# Interface edits in a nanobody designed against a heart-like fatty acid-binding protein

The target is the heart-like fatty acid-binding protein of Lethenteron reissneri: MAVKALNGTWDLQGSENLLPYVQAIGNNFDAFKSVLGPSNKYIQIISIDGEHVTIESTTNIHSTAFTGKLNAENEEVTLDNRKVKSIVSVDGGKLLHVQKWGDAVNTIVREVRDGKLYATYTIGNVVMKRSFQKIR

The starting binder is a 118-residue nanobody: QVQLVESGGGLVQAGGSLRLSCAASGSTSSIDYNGWYRQAPGKERELVAAIIVSSGRTYYADSVKGRFTISRDNAKNTVYLQMNSLKPEDTAVYYCAALLRGSRGLYWGQGTQVTVSS

Co-folded model of the target and the binder:
């Protein structure tokens, strides 16, 4: 199943539309501090094992993780300190991660193409795209 | 790629003012964000002030609100930090940073020392 290709440790290669996305999720100093910190380190660690999923986001100063079962609602604290309700599901070769807080909905779609991880973040009509290279 | 050069640091007495400048060269049309960061001895580098190039919106750490002002001259590709009512706690190396569209992360200047004497 193509979703198993997501398992691994992934190093951020680049972001498109980062600033509009940061403004949309929290348009405040904490959002900029967490995303535009002094280090360029940003690592995603993904583990999918049966119905159990861990998605860890790590910078040089902070780590957070979603940990839970597929299709079950979990609480999650994001790198920028949002407390969100999260559901993670699989659709074909894609891993869908929906985060909700207040009236806001952020949807993250992850997939692997040609050995690279691509993540698309959508909030309202704002779309950020990130690409990652696998660390071995 | 961009190069960032800071200037305007120095020694100043508490209560004084300094104006830092950061001139950008290279692929400057791709700059979406400028930030001023500082690093005191034995501490981690921290964000002090940020400006979004397209909107001109600014953001400040609580420790500097009302005292520091970030601004940008788009024609000169230069970002400024006006620092008023300086305190000894503001003593640090100040770094200018830029984020380019599509890049992995921030580009950094060399830093400029600000020393505030009591």
């Amino acid at each position: 199943m193509a979703v198993k290709a997501l398992n691994g440790t992934w190093d951020l290669q680049g972001s498109e539309n980062l600033l509009p996305y940061v403004q949309a999720i929290g348009n405040n100093f904490d959002a900029f501090k967490s995303v535009l910190g002094p280090s360029n380190k940003y690592i995603q660690i993904i583990s999918i094992d049966g119905e159990h999923v861990t998605i860890e986001s790590t910078t040089n100063i902070h780590s957070t993780a979603f940990t839970g079962k597929l299709n079950a609602e979990n609480e999650e604290v994001t790198l920028d300190n949002r407390k969100v309700k999260s559901i993670v599901s699989v659709d074909g070769g894609k891993l869908l991660h929906v985060q909700k807080w207040g009236d806001a909905v952020n949807t993250i779609v992850r997939e692997v193409r040609d050995g690279k991880l691509y993540a698309t973040y959508t909030i309202g009509n704002v779309v950020m795209k990130r690409s990652f290279q696998k660390i071995r | 790629q961009v190069q960032l050069v800071e200037s305007g640091g120095g020694l100043v007495q508490a209560g004084g003012s300094l104006r830092l400048s950061c001139a950008a060269s290279g692929s400057t049309s791709s700059i979406d964000y400028n930030g001023w960061y500082r690093q005191a001895p034995g501490k981690e580098r921290e964000l002090v002030a940020a400006i979004i190039v397209s909107s001109g919106r600014t953001y400040y750490a609580d420790s500097v609100k009302g005292r520091f002002t970030i601004s940008r001259d788009n024609a000169k590709n230069t970002v400024y930090l006006q620092m008023n009512s300086l305190k000894p706690e503001d003593t640090a190396v100040y770094y200018c940073a830029a984020l380019l569209r599509g890049s992995r992360g921030l580009y950094w200047g060399q830093g400029t020392q600000v020393t505030v004497s009591s």

The site combines the target's helical residues L19, F29 and F32 with loop residues including N27, L36 and P38. Both the nanobody's CDR loops and its framework meet this largely nonpolar surface. Numbering is sequential along each chain, and residues belong to the binder unless assigned to the target. All structures and binding effects here come from computation rather than measurement. Each step modifies the baseline, the best design so far, which changes only where stated.

## Step 1: Y33S

Y33 in CDR1, which rests against target F32 and L36, becomes serine. Predicted binding is severely impaired. No reliable pose emerges, probably because a small polar side chain cannot cover these hydrophobic residues.

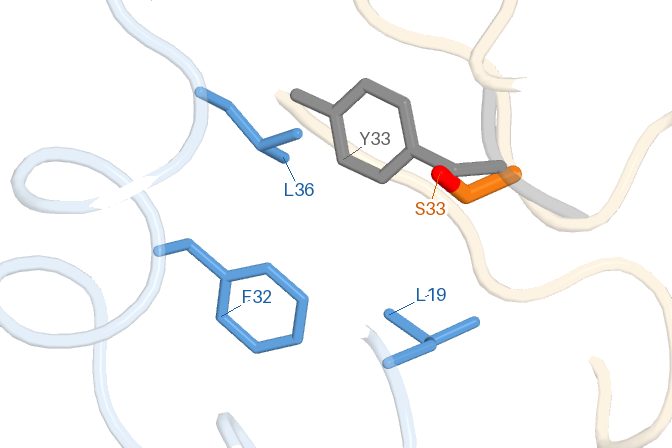
Y33S is shown with the old side chain in gray, the new one in orange, and target L19, F32 and L36 in blue. Only one of the repeated predictions is pictured each time, with dashes for its possible hydrogen bonds; a bond that most other predictions lack is treated as absent in the text.

## Step 2: Y33F

The same tyrosine, over target F32 and L36, becomes phenylalanine. The modelled interaction is essentially unaffected, and Y33 stays. F33 keeps both contacts and also reaches target L19, suggesting that the ring matters more than the hydroxyl.

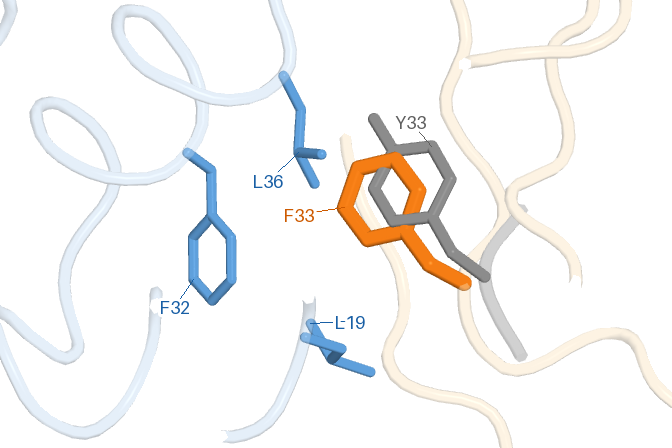
Y33F is shown with target L19, F32 and L36.

## Step 3: Y33W, L99Q, G102L and S103N

Y33 changes alongside three CDR3 residues: L99, which lies against target L36, and G102 and S103, which graze target S15. The model indicates a greatly weakened interface. The binder cannot be placed confidently; a bulkier ring or a polar amide may disturb the packing, but no edit is isolated.

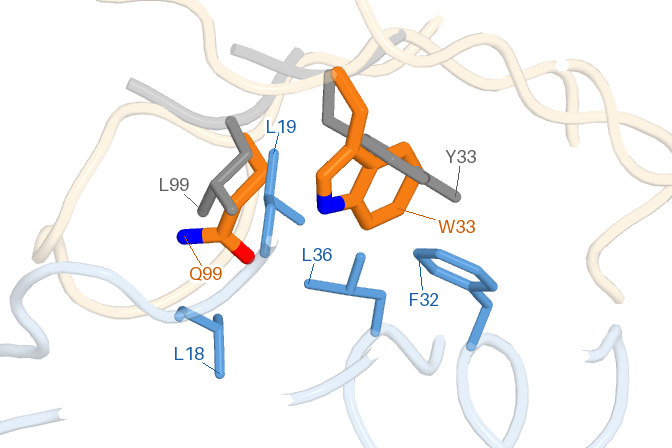
Y33W and L99Q are laid onto the earlier pose, with target L18, L19, F32 and L36.

## Step 4: I52E

Glutamate replaces I52, a CDR2 residue in contact with target L19 and F32. The prediction places this variant below the baseline. Its pose is uncertain, and the cost of burying a charge between nonpolar side chains is a likely cause.

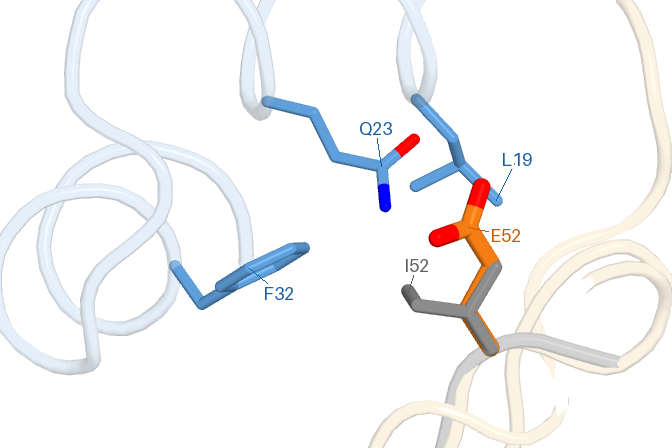
I52E is laid onto the earlier pose, with target L19, Q23 and F32.

## Step 5: R104G

R104 in CDR3 forms a salt bridge with target D11 and a hydrogen bond to the backbone of target L12. With glycine in its place, the binder's hold is expected to tighten, and R104G joins the baseline. G104 only brushes target S15 and L18, so the contacts do not explain the gain. Glycine may let the loop relax, and exposed salt bridges often contribute little.

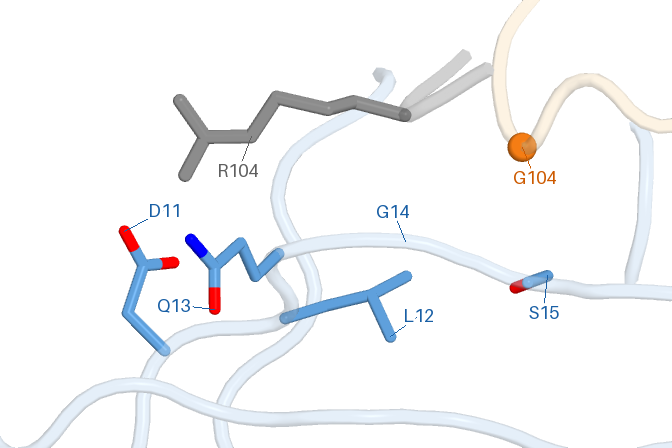
R104G is shown with target D11, L12, Q13, G14 and S15.

## Step 6: Y33I, R57K, L99I and L106M

In this baseline, Y33 and L99 both meet target L19 and L36, and Y33 also meets target F32. R57 skims target N27, while L106 adjoins target L36. The variant is predicted to bind far less tightly. It has no dependable pose, perhaps because β-branched side chains fit poorly at 33 and 99, though the effects cannot be separated.

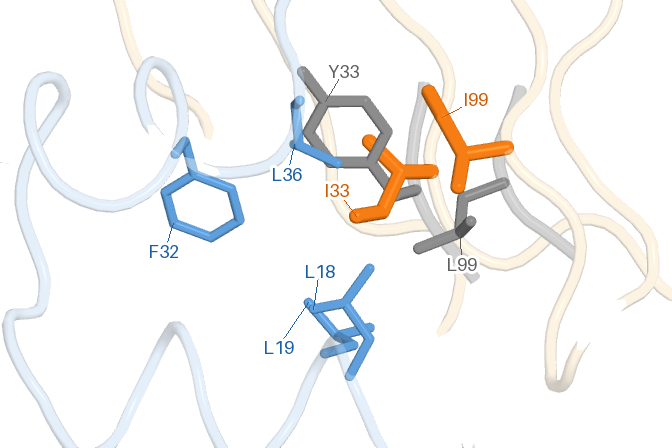
Y33I and L99I are shown with target L18, L19, F32 and L36.

## Step 7: L106Y

L106 in CDR3 leans on target L36, and its backbone hydrogen-bonds to target N40. With tyrosine here, computed binding is strongly impaired. Y106 still touches target L36 and hydrogen-bonds to its backbone, but the bond to target N40 disappears, as does the packing of framework Y37 against target G37. The larger ring probably displaces its neighbours.

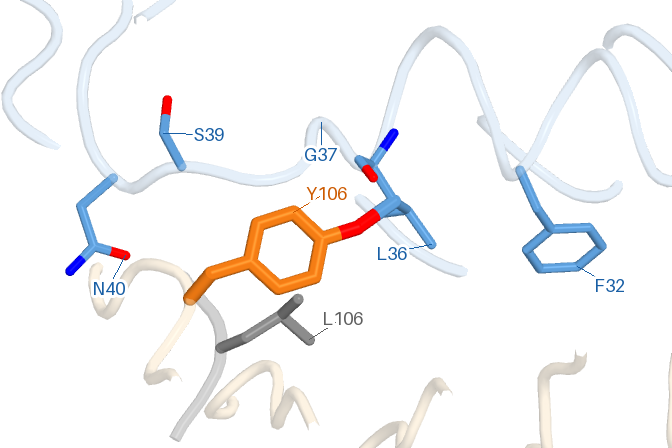
L106Y is shown with target F32, L36, G37, S39 and N40.

## Step 8: S103A

Alanine replaces S103, which lightly touches target S15 and L18. The predicted interaction is about the same, and the edit is not kept. A103 gains a backbone-to-backbone hydrogen bond with target L18 while Y37 loses its packing against target G37, changes that may offset each other.

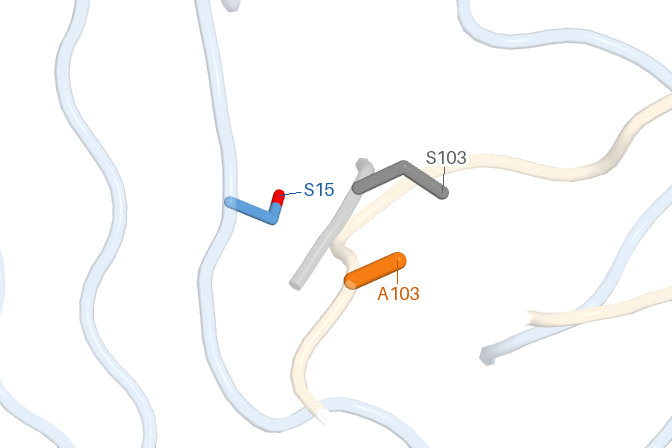
S103A is shown with target S15.

## Step 9: L99V

L99, which spans target L19 and L36, becomes valine. According to the model, this greatly weakens the interface. No convincing pose remains, suggesting that the position needs leucine's reach and shape as well as its hydrophobicity.

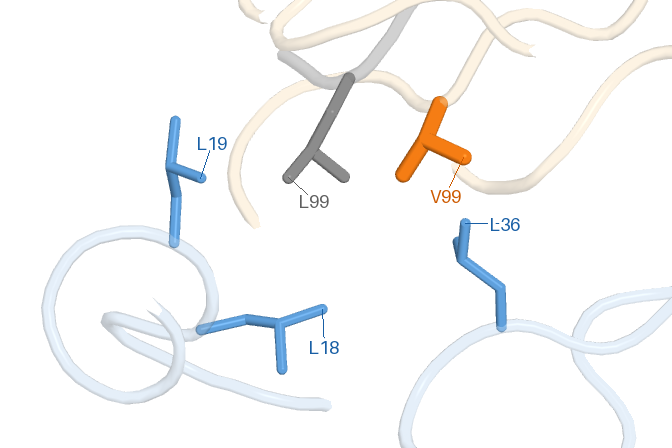
L99V is shown with target L18, L19 and L36.

## Step 10: Y33H, I52G, Y59A and L99R

Y33, I52 and L99 together cover target L19, F32 and L36. Y59 in CDR2 hydrogen-bonds to target N27 and lies against target N27, N28 and F32. The variant is computed to fall far below the baseline. Its placement is unresolved, plausibly because the edits jointly remove nonpolar surface and bring charge to a hydrophobic patch.

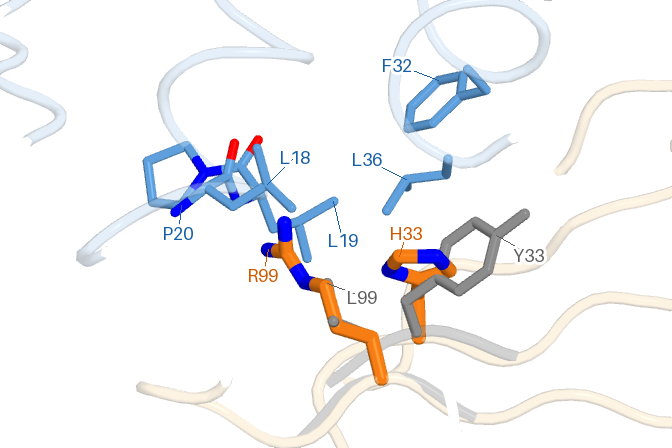
Y33H and L99R are laid onto the earlier pose, with target L18, L19, P20, F32 and L36.

## Step 11: R57K

R57 in CDR2 makes glancing contact with target N27. With lysine here, the binder's grip is expected to hold, and arginine stays. K57 makes the same marginal contact, so this edit alone is unlikely to explain step 6.

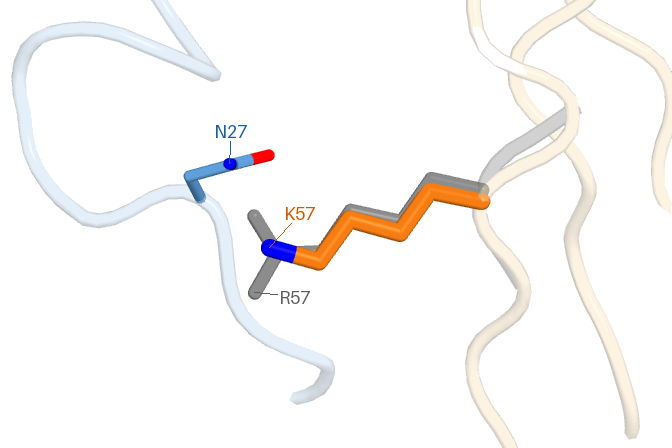
R57K is shown with target N27.

## Step 12: L106A

Alanine replaces L106 beside target L36 and N40. This variant is predicted to bind much less tightly than the baseline, and it lacks a trustworthy pose. Together with L106Y, the result suggests a space suited to a medium-sized side chain.

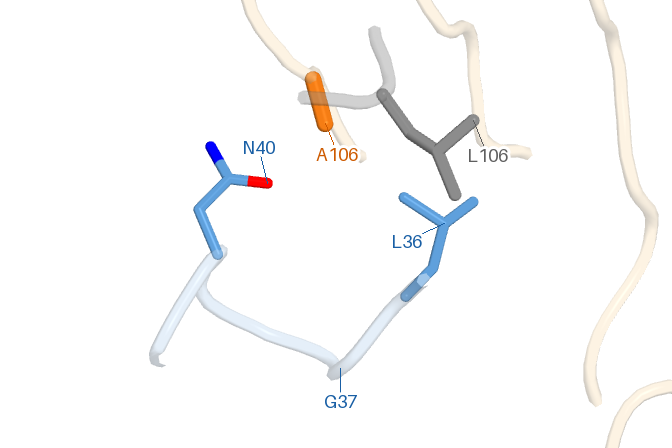
L106A is shown with target L36, G37 and N40.

## Step 13: D32L, Y59K, G105R and L106V

D32 in CDR1 contacts target L19, and Y59 covers target N27, N28 and F32. G105 grazes target N40, and L106 meets target L36 and N40. Modelled binding is severely impaired, with no settled pose. Shortening L106 could contribute, as could the added positive charge, but neither is tested alone here.

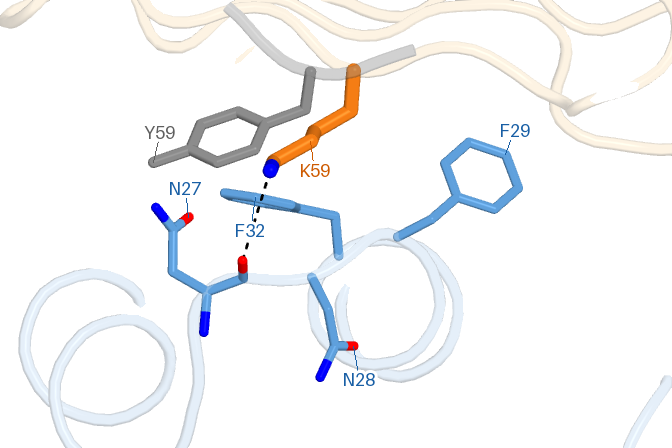
Y59K is shown with target N27, N28, F29 and F32.

## Step 14: I52L, Y59H, L99A and G102L

I52 and Y59 share target F32, L99 bridges target L19 and L36, and G102 brushes target S15 and E16. The predicted interaction suffers greatly, and the binder's position is uncertain. Given L99V, truncating L99 is a plausible cause, although the other edits may contribute.

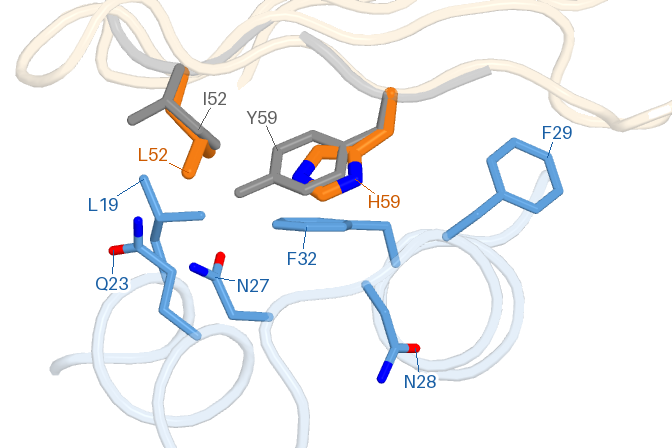
Y59H and I52L are laid onto the earlier pose, with target L19, Q23, N27, N28, F29 and F32.

## Step 15: Y59I

Isoleucine replaces Y59, which hydrogen-bonds to target N27 and also touches target N28 and F32. The model indicates a stronger interface, and Y59I joins R104G in the baseline. I59 settles against target F29 and F32, I52 reaches target Q23, and R57 now lies against target N27 and hydrogen-bonds to its backbone. The smaller side chain may let CDR2 sit closer.

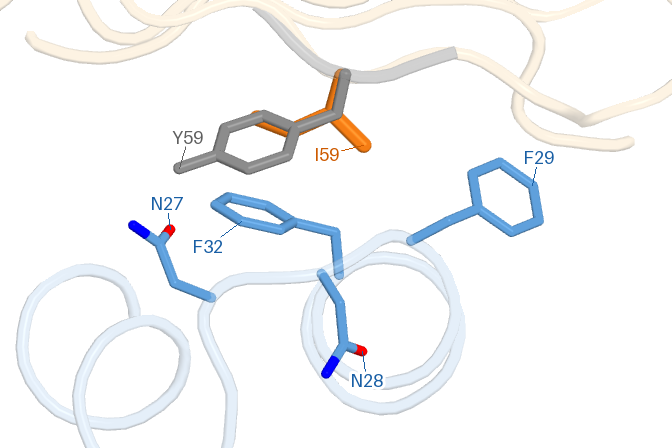
Y59I is shown with target N27, N28, F29 and F32.

## Step 16: D32Y

D32, next to target L19, becomes tyrosine. The prediction puts this variant far below the baseline. Y32 still meets target L19, while Y37 loses its packing against target G37. These contacts hardly explain so large a drop; added bulk or lost charge may be responsible.

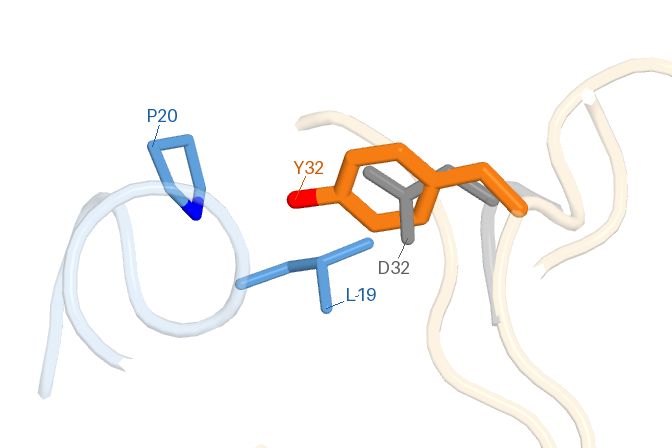
D32Y is shown with target L19 and P20.

## Step 17: D32E, I52V, I59N and S103G

D32 touches target L19, and I52 meets target L19, Q23 and F32. I59 rests on target F29 and F32, while S103 skims target S15. With all four edits present, the hold is expected to tighten, and the variant becomes the baseline.

E32 keeps target L19, V52 keeps target L19 and F32, and A50 gains contact with target F32. N59 lies against target N28, F29 and F32 and hydrogen-bonds to the backbone of target F29. G103 forms backbone-to-backbone hydrogen bonds with target N17 and L18. A closer fit with more backbone bonding may explain the gain, but no single edit can be credited.

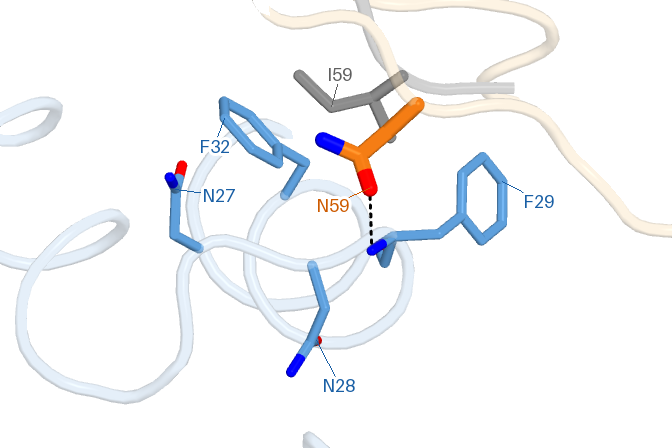
I59N is shown with target N27, N28, F29 and F32.

## The design with D32E, I52V, Y59N, S103G and R104G

The best design overall comes from step 17. It has a confidently modelled interface and is predicted to bind far better than the start.

Its sequence is: QVQLVESGGGLVQAGGSLRLSCAASGSTSSIEYNGWYRQAPGKERELVAAIVVSSGRTNYADSVKGRFTISRDNAKNTVYLQMNSLKPEDTAVYYCAALLRGGGGLYWGQGTQVTVSS

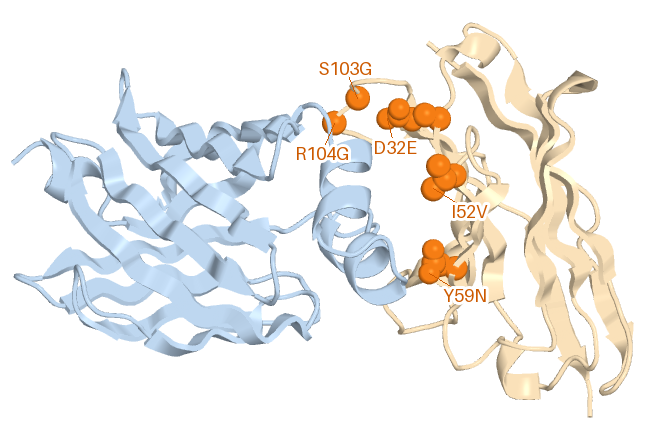
The final complex shows the target in pale blue and the binder in pale orange, with side chains that differ from the start as orange spheres.

## What the target wants from a binder

The predictions favor closely fitted nonpolar cover over target L19, F32 and L36: tyrosine or phenylalanine at 33, leucine at 99 and 106, and isoleucine or valine at 52. Framework Y37, R45, L47 and W108 extend the interface, although no edit tests them.

Around this core, the predictions favor compact residues and hydrogen bonds to the target's backbone. Glycine at 104 and isoleucine at 59 each help as single edits, whereas E32, V52, N59 and G103 are supported only as a group. The changes to avoid, by these predictions, are serine at 33, a negative charge at 52, shorter side chains at 99 or 106, and tyrosine at 32 or 106.